The target is a sulfurtransferase TusA family protein from Actinomycetes.

Target sequence: MSGEAPEFGPAANRDAVVDARGERCPLPVIRLARLVQDEPDVRAVTVLATDPAAAHDIPAWCRMRGHRFVEARDEGDHTAYVVEVLRPSTPAAER

Starting nanobody (VHH), numbered sequentially along the chain: EVQLVESGGGLVQAGGSLRLSCAASGFTSDFRITTWYRQAPGKEREWVAAILTEDGISYADSVKGRFTISRDNSKNTVYLQMNSLKPEDTAVYYCNVFDFDSDDNFEQYWGQGTQVTVSS

Co-folded model of the target and the binder:
Amino acid sequence: MSGEAPEFGPAANRDAVVDARGERCPLPVIRLARLVQDEPDVRAVTVLATDPAAAHDIPAWCRMRGHRFVEARDEGDHTAYVVEVLRPSTPAAER
Amino acid sequence: EVQLVESGGGLVQAGGSLRLSCAASGFTSDFRITTWYRQAPGKEREWVAAILTEDGISYADSVKGRFTISRDNSKNTVYLQMNSLKPEDTAVYYCNVFDFDSDDNFEQYWGQGTQVTVSS
Repeated sequence: MSGEAPEFGPAANRDAVVDARGERCPLPVIRLARLVQDEPDVRAVTVLATDPAAAHDIPAWCRMRGHRFVEARDEGDHTAYVVEVLRPSTPAAER
Repeated sequence: EVQLVESGGGLVQAGGSLRLSCAASGFTSDFRITTWYRQAPGKEREWVAAILTEDGISYADSVKGRFTISRDNSKNTVYLQMNSLKPEDTAVYYCNVFDFDSDDNFEQYWGQGTQVTVSS
């Protein structure tokens, strides 16, 4: 049932997964932030988490950093938080 | 020059209340996650409550309904109001702050801990 895995495209626009199940706040959002900082070509991240704080922390982080919170997907024993990483090209060019 | 100072711990009777404070100074960023942890003797450190911004608050199930986390932005201080205290709440309580720079590595700070002892 993993027919979706071979559909990843070229490495230039990588989708990434952060498996933070069983980890407590603030670790899920910290690991999301670190991945986005360390991987400049990642455009989508799915964070797997069981801590209820992630439902508030991840969308709040997205708003603060200018990323898009796409959805929270209930997977039964955890939640998958889908984030689109937005990187405007103009902030470095302003004053 | 960054300082993170906890206060408000002490000895209290079961059923009583305490308010812990985590005062932050010297931070230059505008984004911080403040988390309270506690550690009882012989136990692993336990997450208690966290506040990302005024809108992002969460609690461990064991304290939900009894503890309230809040922030006073004018004093750069996060509070943990602990009501209906039980002997099982006895622990050293630690404040943890993750401070995110816009372009640099995040930095993590821990307070020295404040002892909370609940006697029956």

All structures and binding effects here are computed, and none has been measured.

What does the CDR2 edit S58L do to the binder's interaction with the target?

Result: It is predicted to loosen the interaction. Binder S58 only grazes target A53, and with leucine there the complex has no reliable pose. A larger, nonpolar side chain may not suit this spot. The starting design remains the current lead.

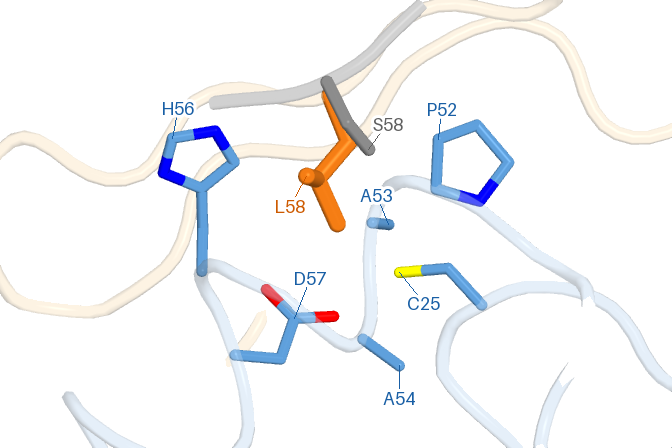
S58L, laid onto the earlier pose near target A53, H56 and D57, with the old side chain gray, the new one orange and target residues blue. These views use one predicted model apiece and draw its polar contacts as dashes; the text follows the consensus of the predictions, so the two can differ.

Does a variant with S58F in CDR2 and F106H in CDR3 gain or lose affinity compared with the current lead?

Result: It loses predicted affinity, and neither edit is kept. In the lead, binder S58 brushes target A53 and binder F106 rests on target I30 and R34. The variant cannot be placed with confidence. Hydrophobic bulk at 58 is again a suspect, but its effect cannot be separated from that of the histidine.

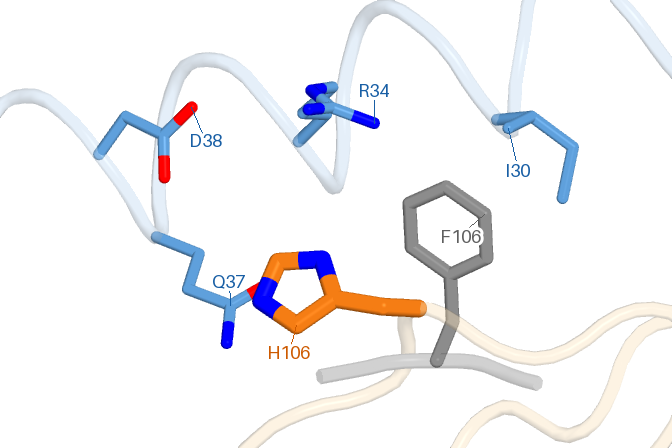
F106H, laid onto the earlier pose near target I30, R34 and Q37.

How do A50E and G56V, both in CDR2, affect the binder?

Result: The variant probably matches the current lead, which stays. Binder A50 packs against target C25, whereas the glutamate sits near the like charge of target D57. Binder G56 hardly touches target H56 and D57, while valine packs on target H56 and A60. Repulsion and added packing may cancel, though neither edit is tested alone.

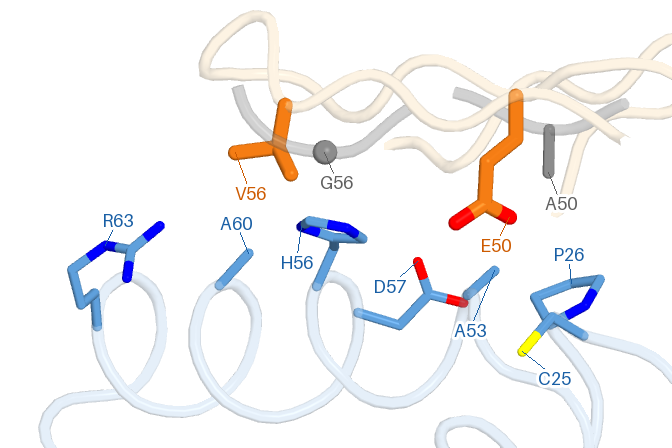
A50E and G56V, with target C25, H56, D57 and A60.

Is the CDR3 edit D101A a gain, a loss or neutral for binding?

Result: Neutral, as predicted, and it is not kept. Binder D101 only skims target R65, and alanine makes no lasting contact. Nearby, binder N105 loses its hydrogen bond to target Q37, but the backbones of binder D103 and F106 bond to target Q37 and R34, respectively. The loop seems to trade one set of contacts for another.

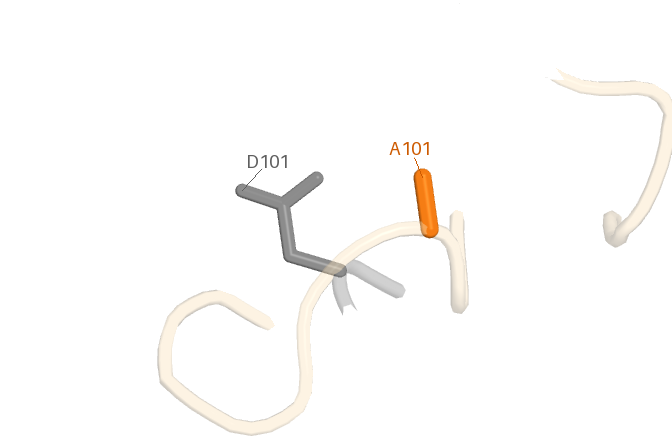
D101A, with no target residue close enough to be drawn.

Should F31Y in CDR1 and I57T in CDR2 be carried forward together?

Result: No; the pair is predicted to undermine binding. Binder F31 lies against target W61, M64 and R65, while binder I57 has no stable contact. Both edits add a hydroxyl, and the variant has no dependable pose, so the contacts cannot say which is responsible.

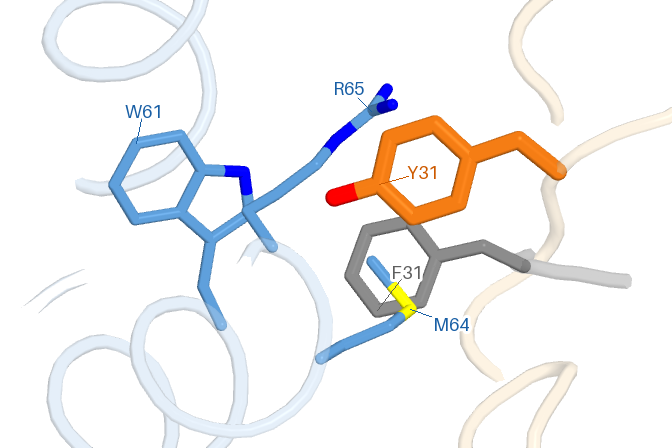
F31Y, with target W61, M64 and R65.

True or false: does the CDR3 edit F106Q make the binder weaker?

Result: False; predicted binding barely shifts, and the lead stands. Binder F106 packs on target I30 and R34, and glutamine keeps only R34. Binder F98 loses target P26, binder F100 moves from target I30 toward V29 and W61, and binder D101 forms a salt bridge with target R65. These adjustments may make up for the missing ring.

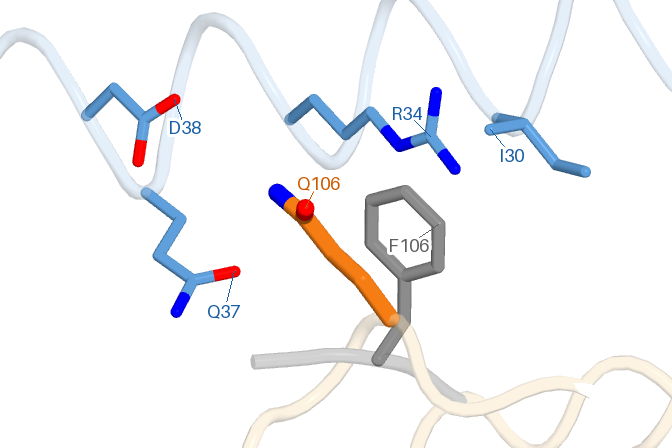
F106Q, with target I30, R34 and Q37.

What does the CDR2 edit I57V do to the interaction?

Result: Nothing notable; the modelled interaction holds, and the edit is set aside. Binder I57 makes no persistent contact, and the shorter valine just reaches target A53. The backbone of binder Y59 gains a hydrogen bond to target R24, without evident benefit. This side chain appears peripheral.

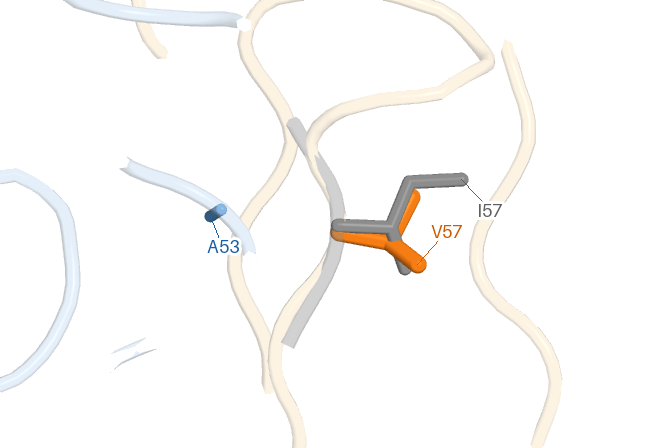
I57V near target A53, with the old binder laid onto the new pose.

Does a variant with F31Y in CDR1 and D104L in CDR3 gain or lose affinity?

Result: Neither; predicted affinity is conserved, and the lead is unchanged. Tyrosine keeps the packing of binder F31 on target M64 but gives up W61 and R65. Binder residue 104 grazes target Q37 as either aspartate or leucine, and binder N105 loses its hydrogen bond to that residue. Tyrosine at 31 can thus be tolerated, so the earlier loss may involve I57T or that particular pairing.

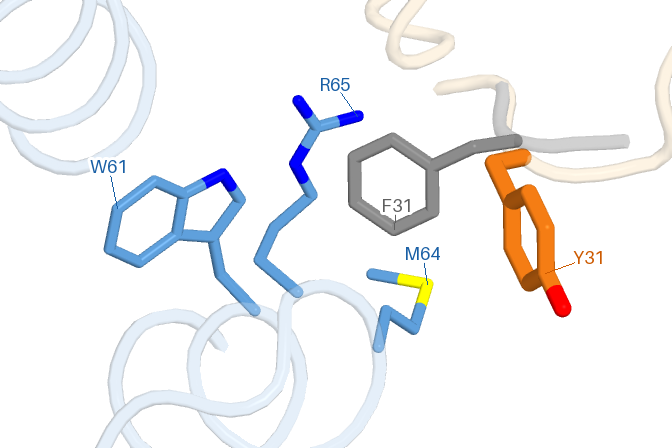
F31Y, with target W61, M64 and R65.

How does the CDR2 edit G56R affect the binder?

Result: The variant probably underperforms the current lead and is dropped. Binder G56 lightly touches target H56 and D57. Arginine could in principle pair with that aspartate, yet no convincing pose emerges. Since the valine variant is tolerated, the length or charge of arginine is a likelier problem than the loss of glycine.

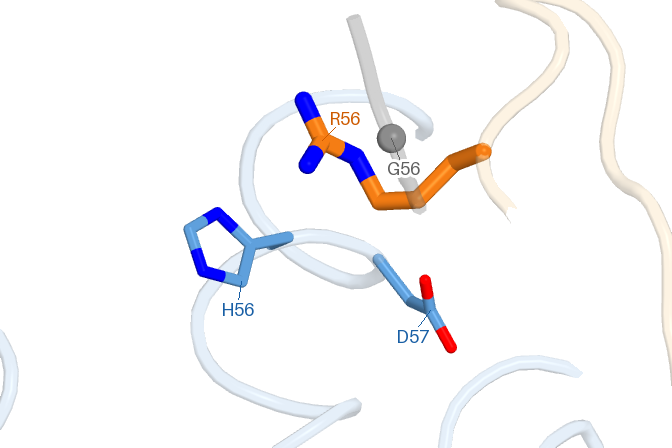
G56R, with target H56 and D57.

Is the CDR2 edit D55L a gain, a loss or neutral?

Result: Neutral in the prediction, so the lead keeps aspartate. Binder D55 brushes target H56, and leucine brushes target R63 instead. Neither engages firmly in this design, which may explain why removing the charge matters so little.

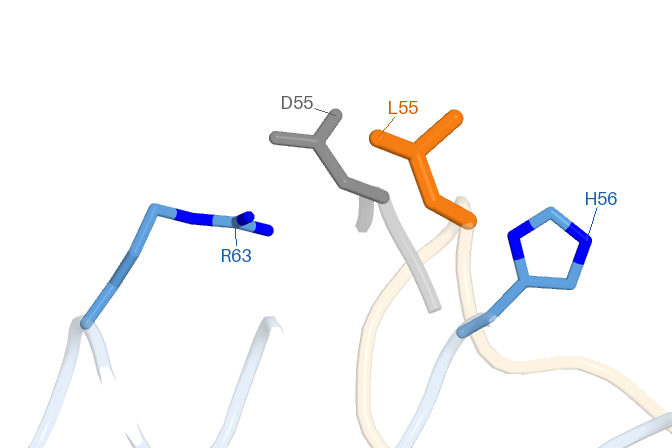
D55L, with target H56 and R63.

Should the CDR3 edit S102P be carried forward?

Result: Yes; it is predicted to boost binding, and this variant becomes the current lead. Binder S102 barely reaches target R65, and proline has no consistent target contact, so the contacts do not explain the gain. Proline restricts the backbone and may hold CDR3 in a useful shape.

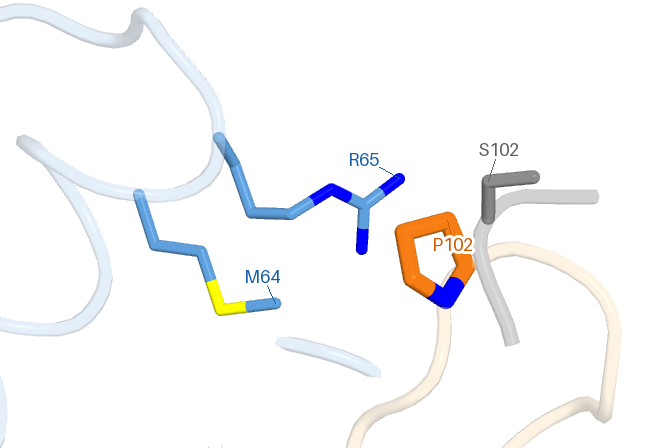
S102P, with target M64 and R65.

True or false: does the CDR2 edit G56S weaken the current lead?

Result: True; predicted binding becomes weaker, and the edit is not adopted. Where binder G56 only skims target H56 and D57, serine forms a hydrogen bond to D57. That looks favorable and does not account for the loss. A new hydrogen bond alone is no guarantee of a better design.

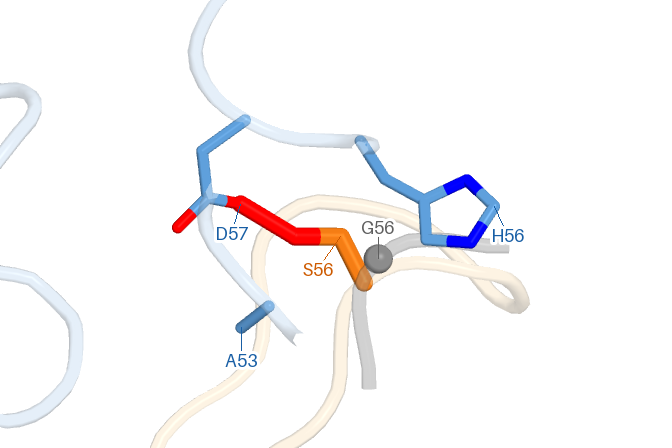
G56S, with target A53, H56 and D57.

What do F31D in CDR1 and S58N in CDR2 together do to the interaction?

Result: They are predicted to tighten it, and both enter the current lead. Binder F31 packs on target A60, W61 and M64 in the previous lead, and aspartate retains only M64. Binder S58 hydrogen-bonds to target D51, whereas asparagine packs on target A53 and bonds to H56 and D57. Its amide, able to both donate and accept hydrogen bonds, plausibly suits this polar patch better than leucine or phenylalanine.

Elsewhere, binder L52 picks up target W61 and binder A50 leaves target C25. Binder D55 exchanges packing on target H56 for a salt bridge with R63. Neither edit can be credited alone.

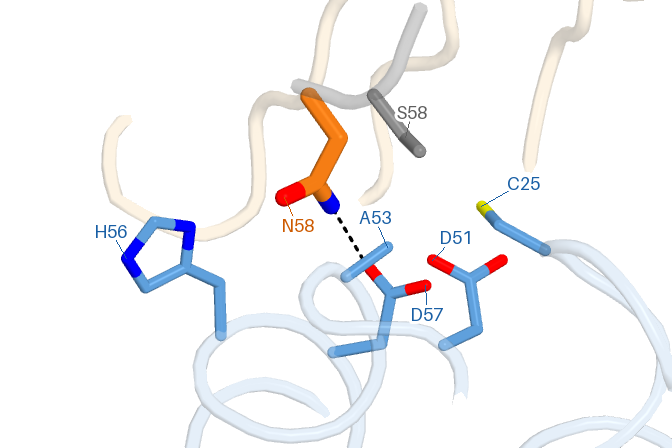
S58N, with target D51, A53, H56 and D57.

Does the CDR2 variant D55A gain or lose affinity compared with the current lead?

Result: It loses a great deal of predicted affinity and is discarded. Binder D55 now has a salt bridge to target R63, which alanine cannot make, and the pose becomes uncertain. This lead may depend on that bridge, which is absent from the design that tolerates D55L.

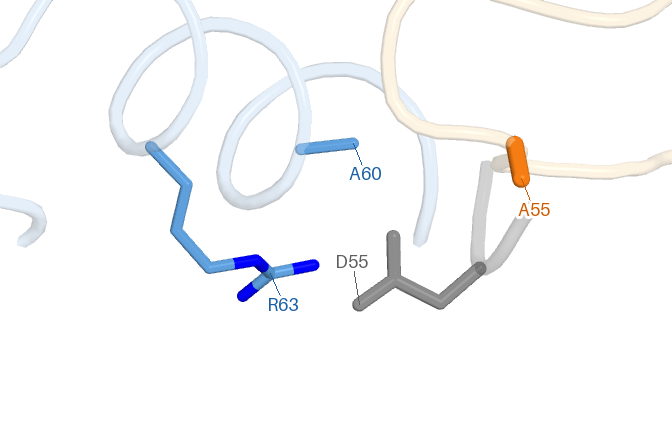
D55A, laid onto the earlier pose near target A60 and R63.

How does G56S affect the binder now that it carries D31 and N58?

Result: The variant is predicted to far outperform the current lead and takes its place. Binder G56 makes only glancing contact with target H56, D57 and A60. Serine packs on target H56, hydrogen-bonds to the backbone at H56 and D57, and makes a further bond to D57. Binder F98 gains packing on target R34, and binder D101 and E107 form salt bridges with target R65 and R34, respectively. The bridge from binder D55 to target R63 is lost.

The same edit is unfavorable before F31D and S58N arrive. One or both presumably settle the binder so that the small hydroxyl side chain can reach the target's backbone.

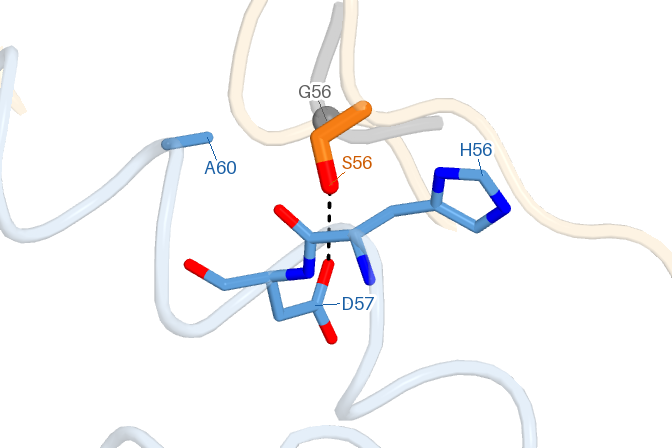
G56S, with target H56, D57 and A60.

Is the CDR3 edit F100Y a gain, a loss or neutral?

Result: A large predicted loss, so phenylalanine stays. Binder F100 nestles among target V29, I30, A33, W61 and M64, and tyrosine loses V29 and A33. Binder F98 shifts from target R34 to P26, and binder F106 gains target I30. Binder D101 loses its bridge to target R65, and binder P102 comes away from target Q37. The hydroxyl probably fits poorly in this nonpolar pocket and displaces the loop.

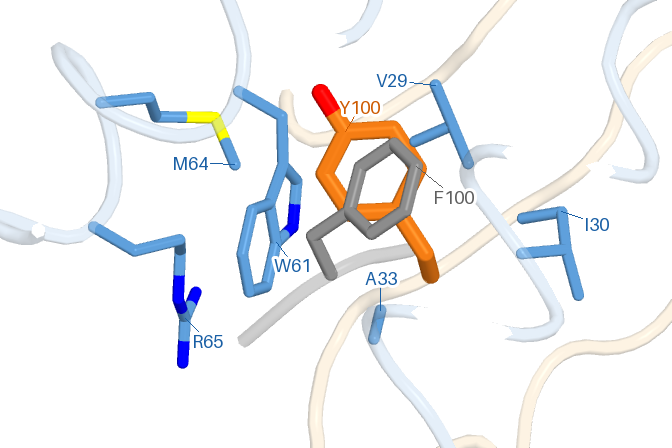
F100Y, with target V29, I30, A33, W61 and M64.

Should the CDR2 edit T53S be carried forward?

Result: It is optional; predicted binding seems unaffected, and the lead keeps threonine. Binder T53 grazes target A60 and M64, and serine grazes only A60, so the methyl group appears dispensable. Binder D55 regains its bridge to target R63 without a clear benefit, suggesting that the bridge matters less in this lead.

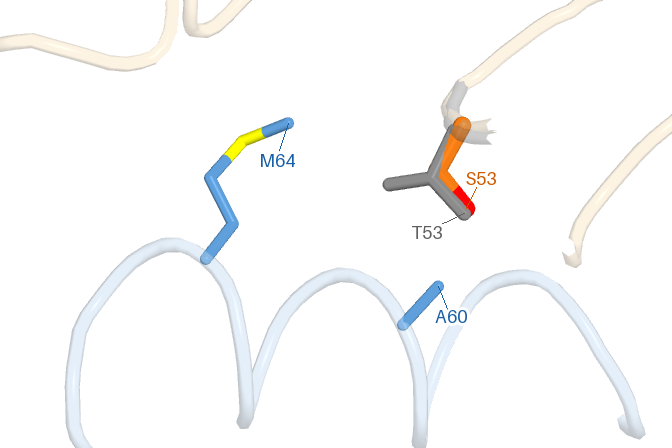
T53S, with target A60 and M64.

True or false: does the CDR1 edit I33T make the binder weaker?

Result: True; it is predicted to be far weaker, and the edit is rejected. Binder I33 packs against the ring of target P26, and with threonine no trustworthy pose is found. A shorter, more polar side chain probably cannot sustain this hydrophobic contact.

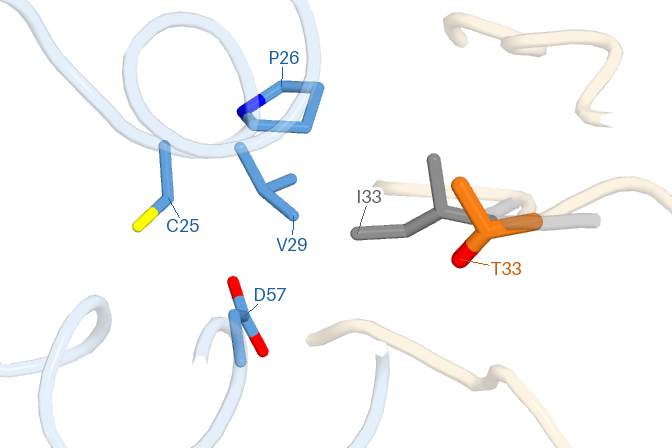
I33T, with target C25, P26 and V29.

What do F98Y and P102D, both in CDR3, do to the interaction?

Result: They are predicted to loosen it, and neither is kept. Binder F98 packs on target I30 and R34, while tyrosine holds only I30. Binder P102 rests on target Q37 in the lead, but aspartate finds no lasting partner. Binder F100 and the backbone of D101 pick up target R65, and binder F106 gains target I30, yet binder L52 loses target A60, W61 and M64. Either the added hydroxyl or the loss of proline could be responsible.

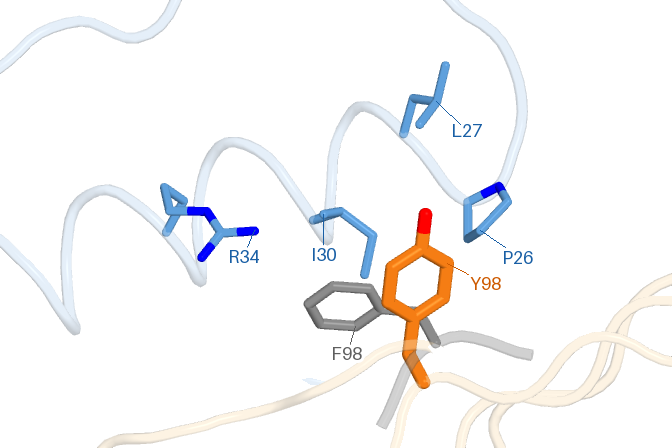
F98Y, with target P26, I30 and R34.

The best design overall carries F31D, G56S, S58N and S102P. It is predicted to bind far better than the starting nanobody, with a confidently modelled interface.

Final sequence: EVQLVESGGGLVQAGGSLRLSCAASGFTSDDRITTWYRQAPGKEREWVAAILTEDSINYADSVKGRFTISRDNSKNTVYLQMNSLKPEDTAVYYCNVFDFDPDDNFEQYWGQGTQVTVSS

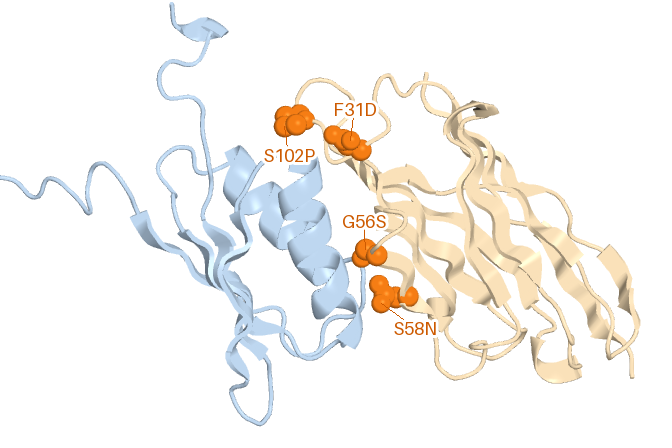
The final complex, with the target pale blue, the binder pale orange and the side chains that differ from the start as orange spheres.

Against this target, the predictions favor a hydrophobic center. Binder F100 fills the pocket formed by target V29, I30, A33, W61 and M64, and binder I33 covers target P26. Both appear to need nonpolar side chains. Binder L52, F98 and F106 extend the packing across the target's helices, although glutamine at 106 is tolerated in the starting design. Framework W47, never edited, lies against target R24 and C25 and bonds to the backbone of C25.

Around target H56 and D57, the predictions favor compact hydrogen-bonding residues: asparagine at binder 58, introduced with aspartate at 31, and serine at 56 once that pair is present. Proline is favored at binder 102. Acidic side chains meet the target's arginines, with binder D31 and D101 pairing with R65 and binder E107 with R34, though their separate worth in the final design is untested.

The predictions argue against tyrosine at binder 100, threonine at 33, arginine at 56 and large hydrophobic residues at 58. They also advise against removing binder D55 from a design in which it bridges to target R63. An edit's effect can depend on the rest of the binder, so it is worth testing again when the lead changes.